# Side-chain recognition between a minibinder and a PilZ domain-containing protein

The target is a PilZ domain-containing protein from Bdellovibrionales.

Target sequence: MQISENVPPPKRYQTKEHAQIEVYGRMGKIYCRLTNLSTTGAFLEIINSKYMPKQGDLIHVSVILRQLNKTHTLDAEIIWCKGLGLGISFVRKEQLFEKLTARTSAPAQ

Starting minibinder: SLREKLEEIKGLLDALNASGGKFSYSLYNTFIELLKGEPKEVEIVKSFVEAGDYEEAMNKMELYAFFAAMLLEDAIANQ

A model of the two together, with the target as the first chain:
Amino acid sequence: MQISENVPPPKRYQTKEHAQIEVYGRMGKIYCRLTNLSTTGAFLEIINSKYMPKQGDLIHVSVILRQLNKTHTLDAEIIWCKGLGLGISFVRKEQLFEKLTARTSAPAQ
Amino acid sequence: SLREKLEEIKGLLDALNASGGKFSYSLYNTFIELLKGEPKEVEIVKSFVEAGDYEEAMNKMELYAFFAAMLLEDAIANQ
């Protein structure tokens, strides 16, 4: 997995789409801008949030394509955080369930 | 079949990635053919090409092809 701290090889597609994320197990939406996209992951910039997500968080992402009047959803894991930047890796629904189950007793702060 | 369509769209994504961001009418025509079932997506890409904004056309082609592939993967997984 490449860290998307402005060094994204494989080719990352530049975009300015709006996104909302929710961390599984927490309440509240985090509003972001999707600025990089590849087949395996993305880079998000937080623009409005009441709390900060952290590395390892599993998230539900809603990408809002206003020109199409469509919203696409996907699931991901946060691979890294730096400032307002989030590098995420997409996960399939099967993997998501396994990852959520594996974290049922985590005493994270 | 859904699997065949998925493989074609993945091939387009690979070709877009290999292009290094360089627009070509070959990539554009492939996108139009494979995404013809998504008329709004096609129209938006066409509008950027017609305006000469090839960087945005490439960005949109990758974005729309990516989500088409994800939707197909979900559909296949739910068969």

All structures and binding effects described here come from computational prediction, and none was measured.

## 1. M58A/E62D/F67L

The first mutant altered helix 4 of the binder, where F67 lay against target V63, L65, H72 and L74, while M58 and E62 made no lasting contact. For binding to the target, M58A/E62D/F67L was predicted to be very harmful. No reliable binding arrangement emerged. Removing an aromatic ring from a largely nonpolar patch was the likeliest cause, although the three mutations could not be separated.

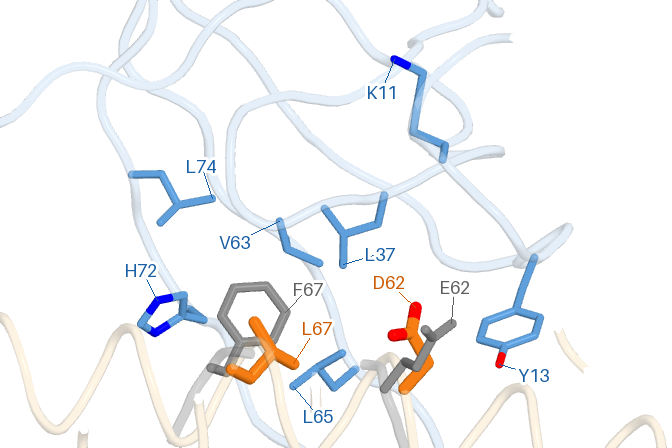
F67L and E62D near target Y13, V63, L65, H72 and L74, with old side chains in gray, new ones in orange and target residues in blue. The close-ups each come from a single predicted structure, whose polar contacts are dashed; the discussion ignores those that don't recur across predictions.

## 2. K60Y

Binder K60, in helix 4, formed a salt bridge with target E17 and a hydrogen bond to target Q67. The binder bearing K60Y was predicted to underperform the running best, still the starting design. Its placement on the target became uncertain. Tyrosine lacks the charge and flexibility of lysine, and probably suited these polar partners less well.

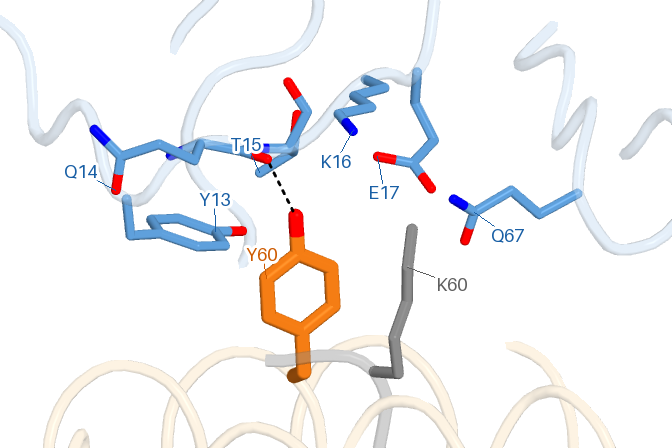
K60Y near target E17 and Q67.

## 3. K60M/F66Y/F67S

This mutant replaced binder K60 and F67 together with F66, which rested on target L37, S38, T39, L74 and F90. The predicted effect of K60M/F66Y/F67S on binding, judged against the running best, was a large reduction. The complex could not be modelled with confidence. A charge had been removed and both phenylalanine positions made more polar, and any of these changes could have contributed.

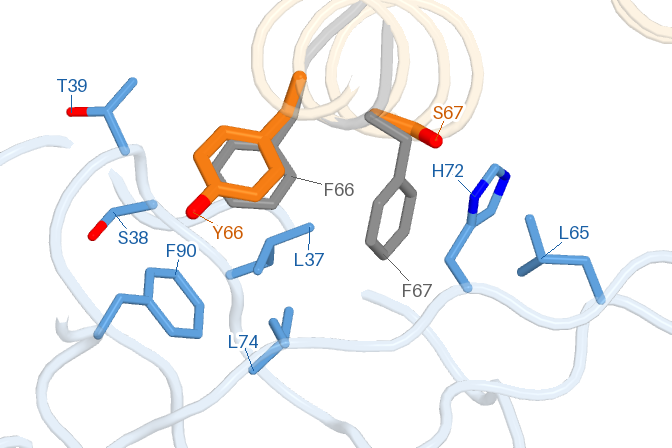
F66Y and F67S laid onto the earlier design's pose, near target L37, L65, H72, L74 and F90.

## 4. I44L/L63M/F66W

Binder I44, in helix 3, touched target Q67 and L68, and binder L63, in helix 4, touched target E17. Both were replaced along with F66. I44L/L63M/F66W: no appreciable change in predicted binding, and the mutations were not kept.

The binder settled into a different position. Its L44 retained the old partners, M63 added target Y13, and W66 lay against target K11, R12, Y13 and S38. Binder D14 gained a salt bridge to target K11, but binder K60 lost its own, and F67 gave up target H72 and L74 while gaining L37. Gains and losses apparently balanced.

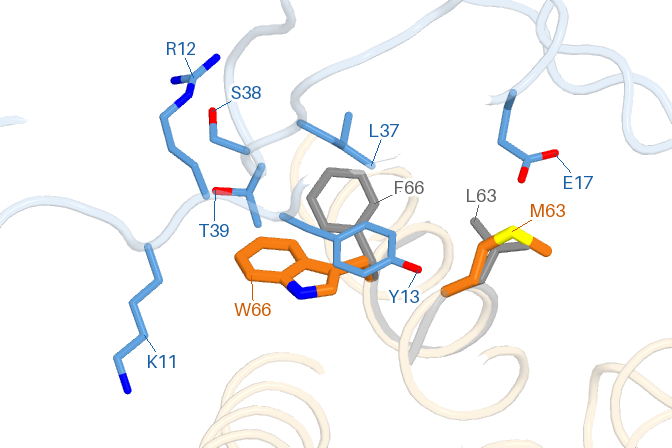
F66W and L63M near target K11, R12, Y13, E17 and S38, with the old binder laid onto the new pose.

## 5. L16M

Binder L16, in helix 1, had no persistent contact with the target. For binding, L16M was predicted to be inconsequential. Methionine made no contact either, and although binder F67 lost touch with target L74, this exchange of similar nonpolar side chains seemed tolerable in the starting design.

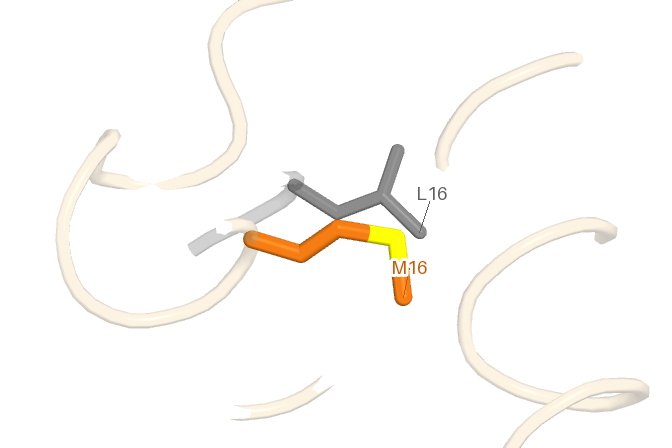
L16M, with no target residue close enough to be drawn.

## 6. G20Y

G20 lay in a binder loop and did not engage the target. The binder bearing G20Y was predicted to perform like the running best. The tyrosine found no steady partner, so its added surface presumably contributed little.

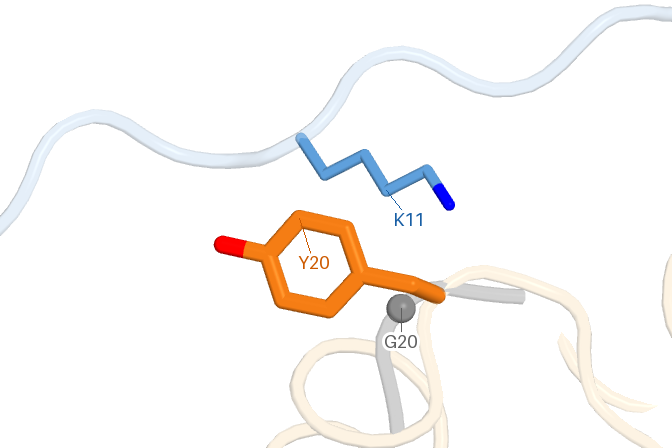
G20Y near target K11.

## 7. K40E

Binder K40, in helix 3, only grazed target L68. The computed effect of K40E on binding, judged against the running best, was neutral. The glutamate brushed target L68 and K70 without forming a salt bridge, which suggested that charge mattered little at this peripheral position.

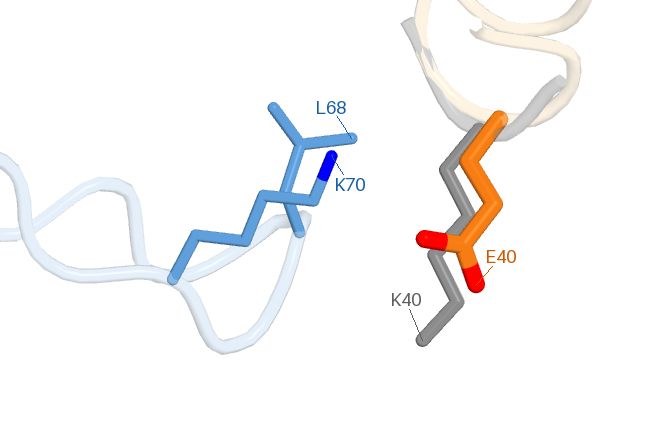
K40E near target L68 and K70.

## 8. A77L

Binder A77, near the end of helix 4, made no lasting target contact. A77L: a better binder in the prediction, and the new running best. The leucine also lacked a steady partner, and binder K60 lost its hydrogen bond to target Q67, so the contacts did not explain the gain.

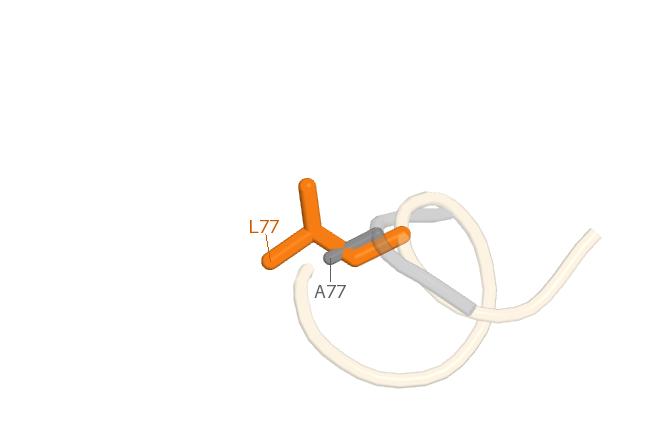
A77L, with the old binder laid onto the new pose and no target residue close enough to be drawn.

## 9. L16M

The mutation at binder L16, still without a target partner, was repeated in the design carrying A77L. For binding to the target, L16M was now predicted to be harmful. Methionine again made no steady contact, but the binder shifted. Its L13 left target T39, while its K60 regained target Q67 and its E62 met target Y13. The difference from mutant 5 suggested an indirect effect that depended on the surrounding sequence.

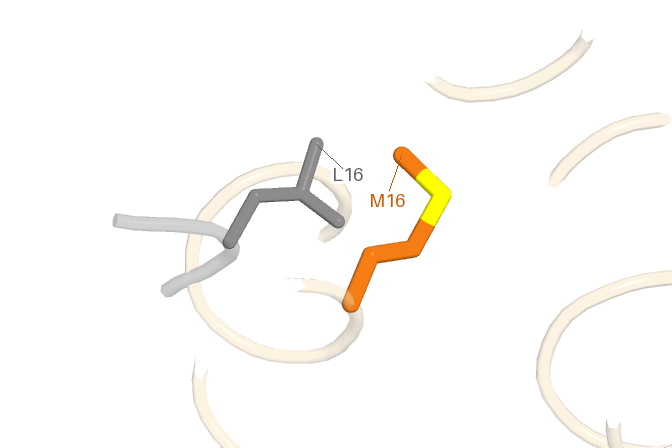
L16M, with no target residue near enough to appear.

## 10. M70V

In the running best, M70 of binder helix 4 lay against target H72. The binder bearing M70V was predicted to underperform that design, and no dependable model of the complex was obtained. The shorter valine may have failed to supply packing that was needed in this background.

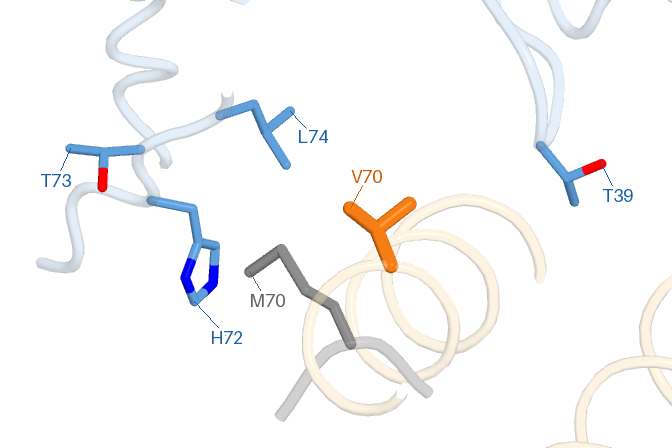
M70V near target T39, H72, T73 and L74.

## 11. F67V

Binder F67, still covering target V63, L65, H72 and L74, was now mutated alone. The predicted effect of F67V on binding, judged against the running best, was a large reduction. As with the mutants containing leucine or serine here, the binder found no well-defined position. Nonpolar character alone seemed insufficient, and the patch probably required the reach and broad face of the ring.

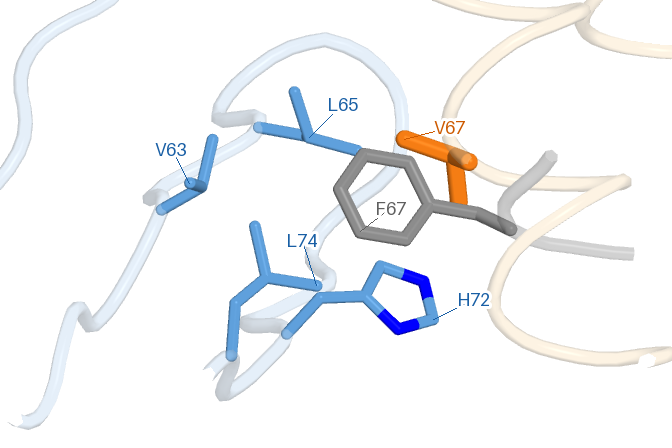
F67V near target V63, L65, H72 and L74.

## 12. E8K/E62H/L71D

Binder E8, in helix 1, had no target partner. In helix 4, E62 only skimmed target L37 and S38, and L71 rested on target H72. E8K/E62H/L71D: a much better binder by prediction, with all three mutations joining A77L in the running best.

Binder K8 made no steady contact, but H62 packed against target Y13, L37 and S38, and D71 formed a hydrogen bond to target H72. Helix 1 also gained contacts: binder L16 packed on target Y13 and bonded to it through its own backbone, and binder N17 met target P10. A ring suited to packing beside a tyrosine and a carboxylate suited to bonding with a histidine were both plausible contributors, but no mutation was tested alone.

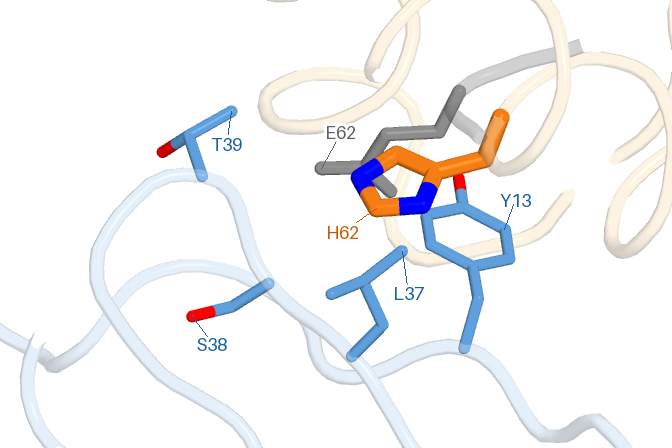
E62H near target Y13, L37, S38 and T39.

## 13. N59R

Binder N59, in helix 4, touched target Q14 and formed a hydrogen bond to its backbone. For binding to the target, N59R was predicted to be very harmful.

Arginine kept the packing but lost the bond. Hydrogen bonds from binder N17 to the target K11 backbone and from the binder G21 backbone to target Y13 also disappeared, as did the contact of binder F67 with target L74. New contacts at target L65, Q67 and L74 did not compensate. The compact amide probably held this target loop at a spacing that the long arginine could not reproduce.

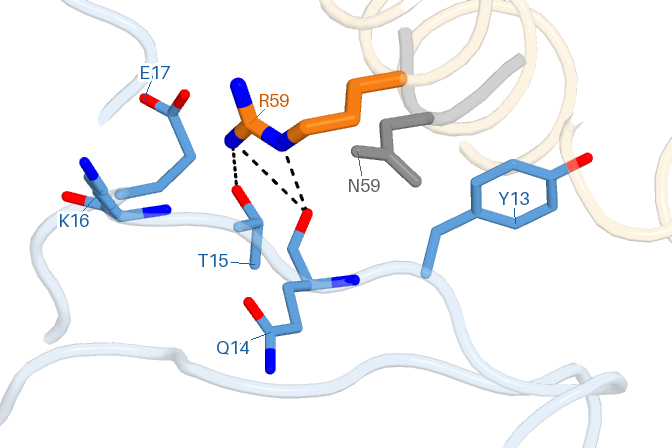
N59R near target Y13, Q14 and T15.

## 14. A75E

A75, in binder helix 4, had no regular contact with the target. The binder bearing A75E was predicted to perform like the running best and was not retained. The glutamate likewise stayed clear of the target, which probably explained why its charge was tolerated.

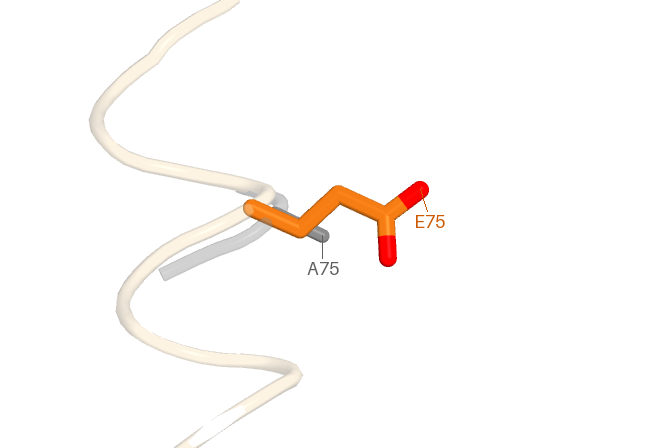
A75E, with no target residue close enough to be drawn.

## 15. G21N

The backbone of G21, in a binder loop, formed a hydrogen bond to target Y13. The predicted effect of G21N on binding, judged against the running best, was a reduction. Asparagine touched target K11 instead, while target Y13 also lost its packing with binder L16 and its hydrogen bond with binder S19. Glycine's small size and conformational freedom probably allowed the loop to fit around the tyrosine.

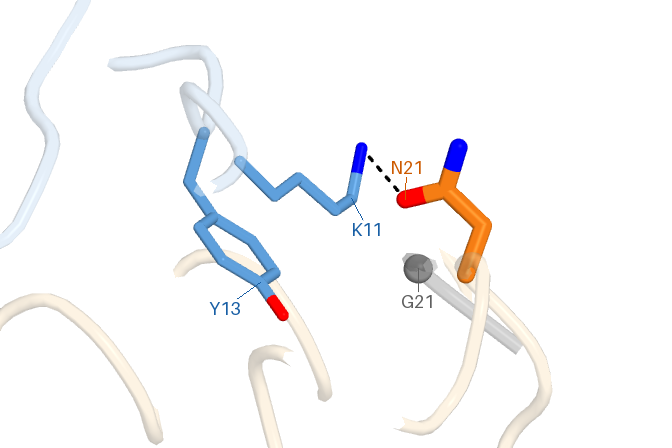
G21N near target K11 and Y13.

## 16. F66Y

Binder F66 now sat against target L37, T39, L74 and F90. F66Y: a worse binder in the model. Tyrosine retained target L37 and F90 but lost T39 and L74. The added hydroxyl was probably hard to accommodate in this mostly nonpolar site. Consistent with a tight fit, the tryptophan of mutant 4 had been tolerated with a different set of partners.

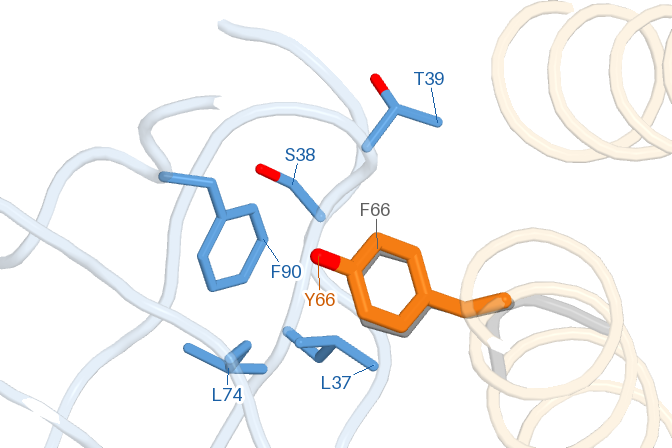
F66Y near target L37, T39, L74 and F90.

## 17. L13V/E41I/K60R

Binder L13, in helix 1, lay on target T39. Binder E41, in helix 3, touched target L68 and formed a salt bridge with target K70, while binder K60 paired with target E17. For binding to the target, L13V/E41I/K60R was predicted to be very harmful.

Binder V13 scarcely reached target T39, I41 kept only the packing on target L68, and R60 traded the salt bridge for a hydrogen bond to target Q67. Binder I44 and F66 lost target L68 and L74, respectively, although binder L63 and F67 gained target L65. Lost charge pairing and looser packing probably both contributed, but no single mutation could be blamed.

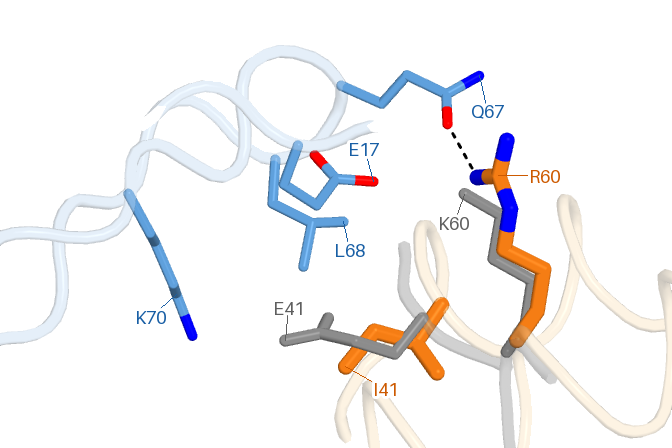
E41I and K60R near target E17, Q67, L68 and K70.

## 18. M70V

Binder M70 no longer had a steady target contact in the running best, which had acquired E8K/E62H/L71D since mutant 10. The binder bearing M70V was predicted to outperform the running best, and the mutation was kept. Valine only lightly touched target T73 and L74, too little to explain the gain. With neighboring binder D71 now bonded to target H72, the methionine may have become dispensable, which would fit the opposite outcomes of the same mutation.

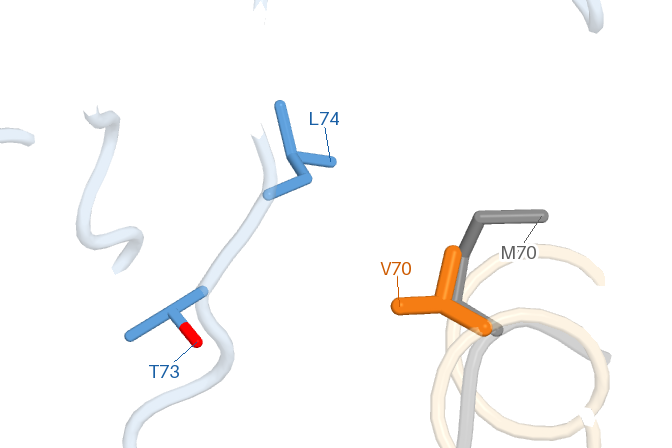
M70V near target T73 and L74.

## The final design

The best design overall carried E8K/E62H/M70V/L71D/A77L. It was predicted to bind far better than the starting design, through a confidently modelled interface in which binder L77 now touched target K93.

Final sequence: SLREKLEKIKGLLDALNASGGKFSYSLYNTFIELLKGEPKEVEIVKSFVEAGDYEEAMNKMHLYAFFAAVDLEDAILNQ

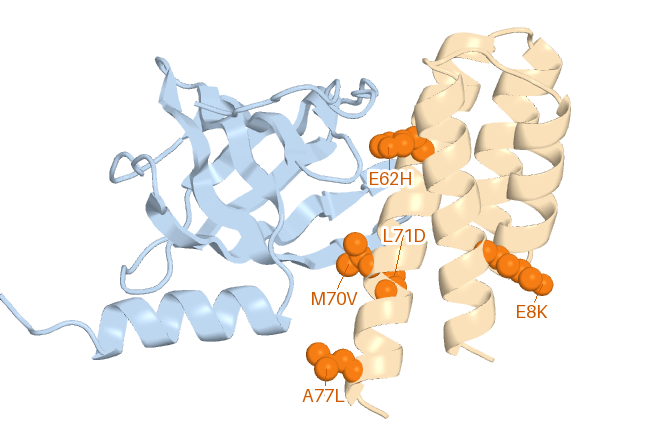
The whole final complex, with the target in pale blue, the binder in pale orange and the side chains that differ from the start as orange spheres.

## What the target wants from a binder

The predictions favored two phenylalanines on binder helix 4: F66 against target L37, T39, L74 and F90, and F67 against target V63, H72 and L74. A hydroxyl on the first ring and a smaller side chain in place of the second were both disfavored.

At the target loop from P10 to Q14, they favored a close fit with backbone hydrogen bonds. Binder N59 and G21 were best left compact, with binder L16, N17 and S19 supplying further contacts. Binder H62 beside target Y13 and binder D71 at target H72 were favored as part of a group with K8.

Around this core, the models favored keeping binder K60 opposite target E17, binder E38 and E41 opposite target K70, and nonpolar packing on target L68 and T39, though most of these contacts were not tested singly. Binder positions 20, 40 and 75 tolerated the changes tried without predicted benefit. Leucine was favored at binder position 77, and valine at position 70 only after E8K/E62H/L71D, so a mutation's predicted value in one background was not a safe guide to its value in another.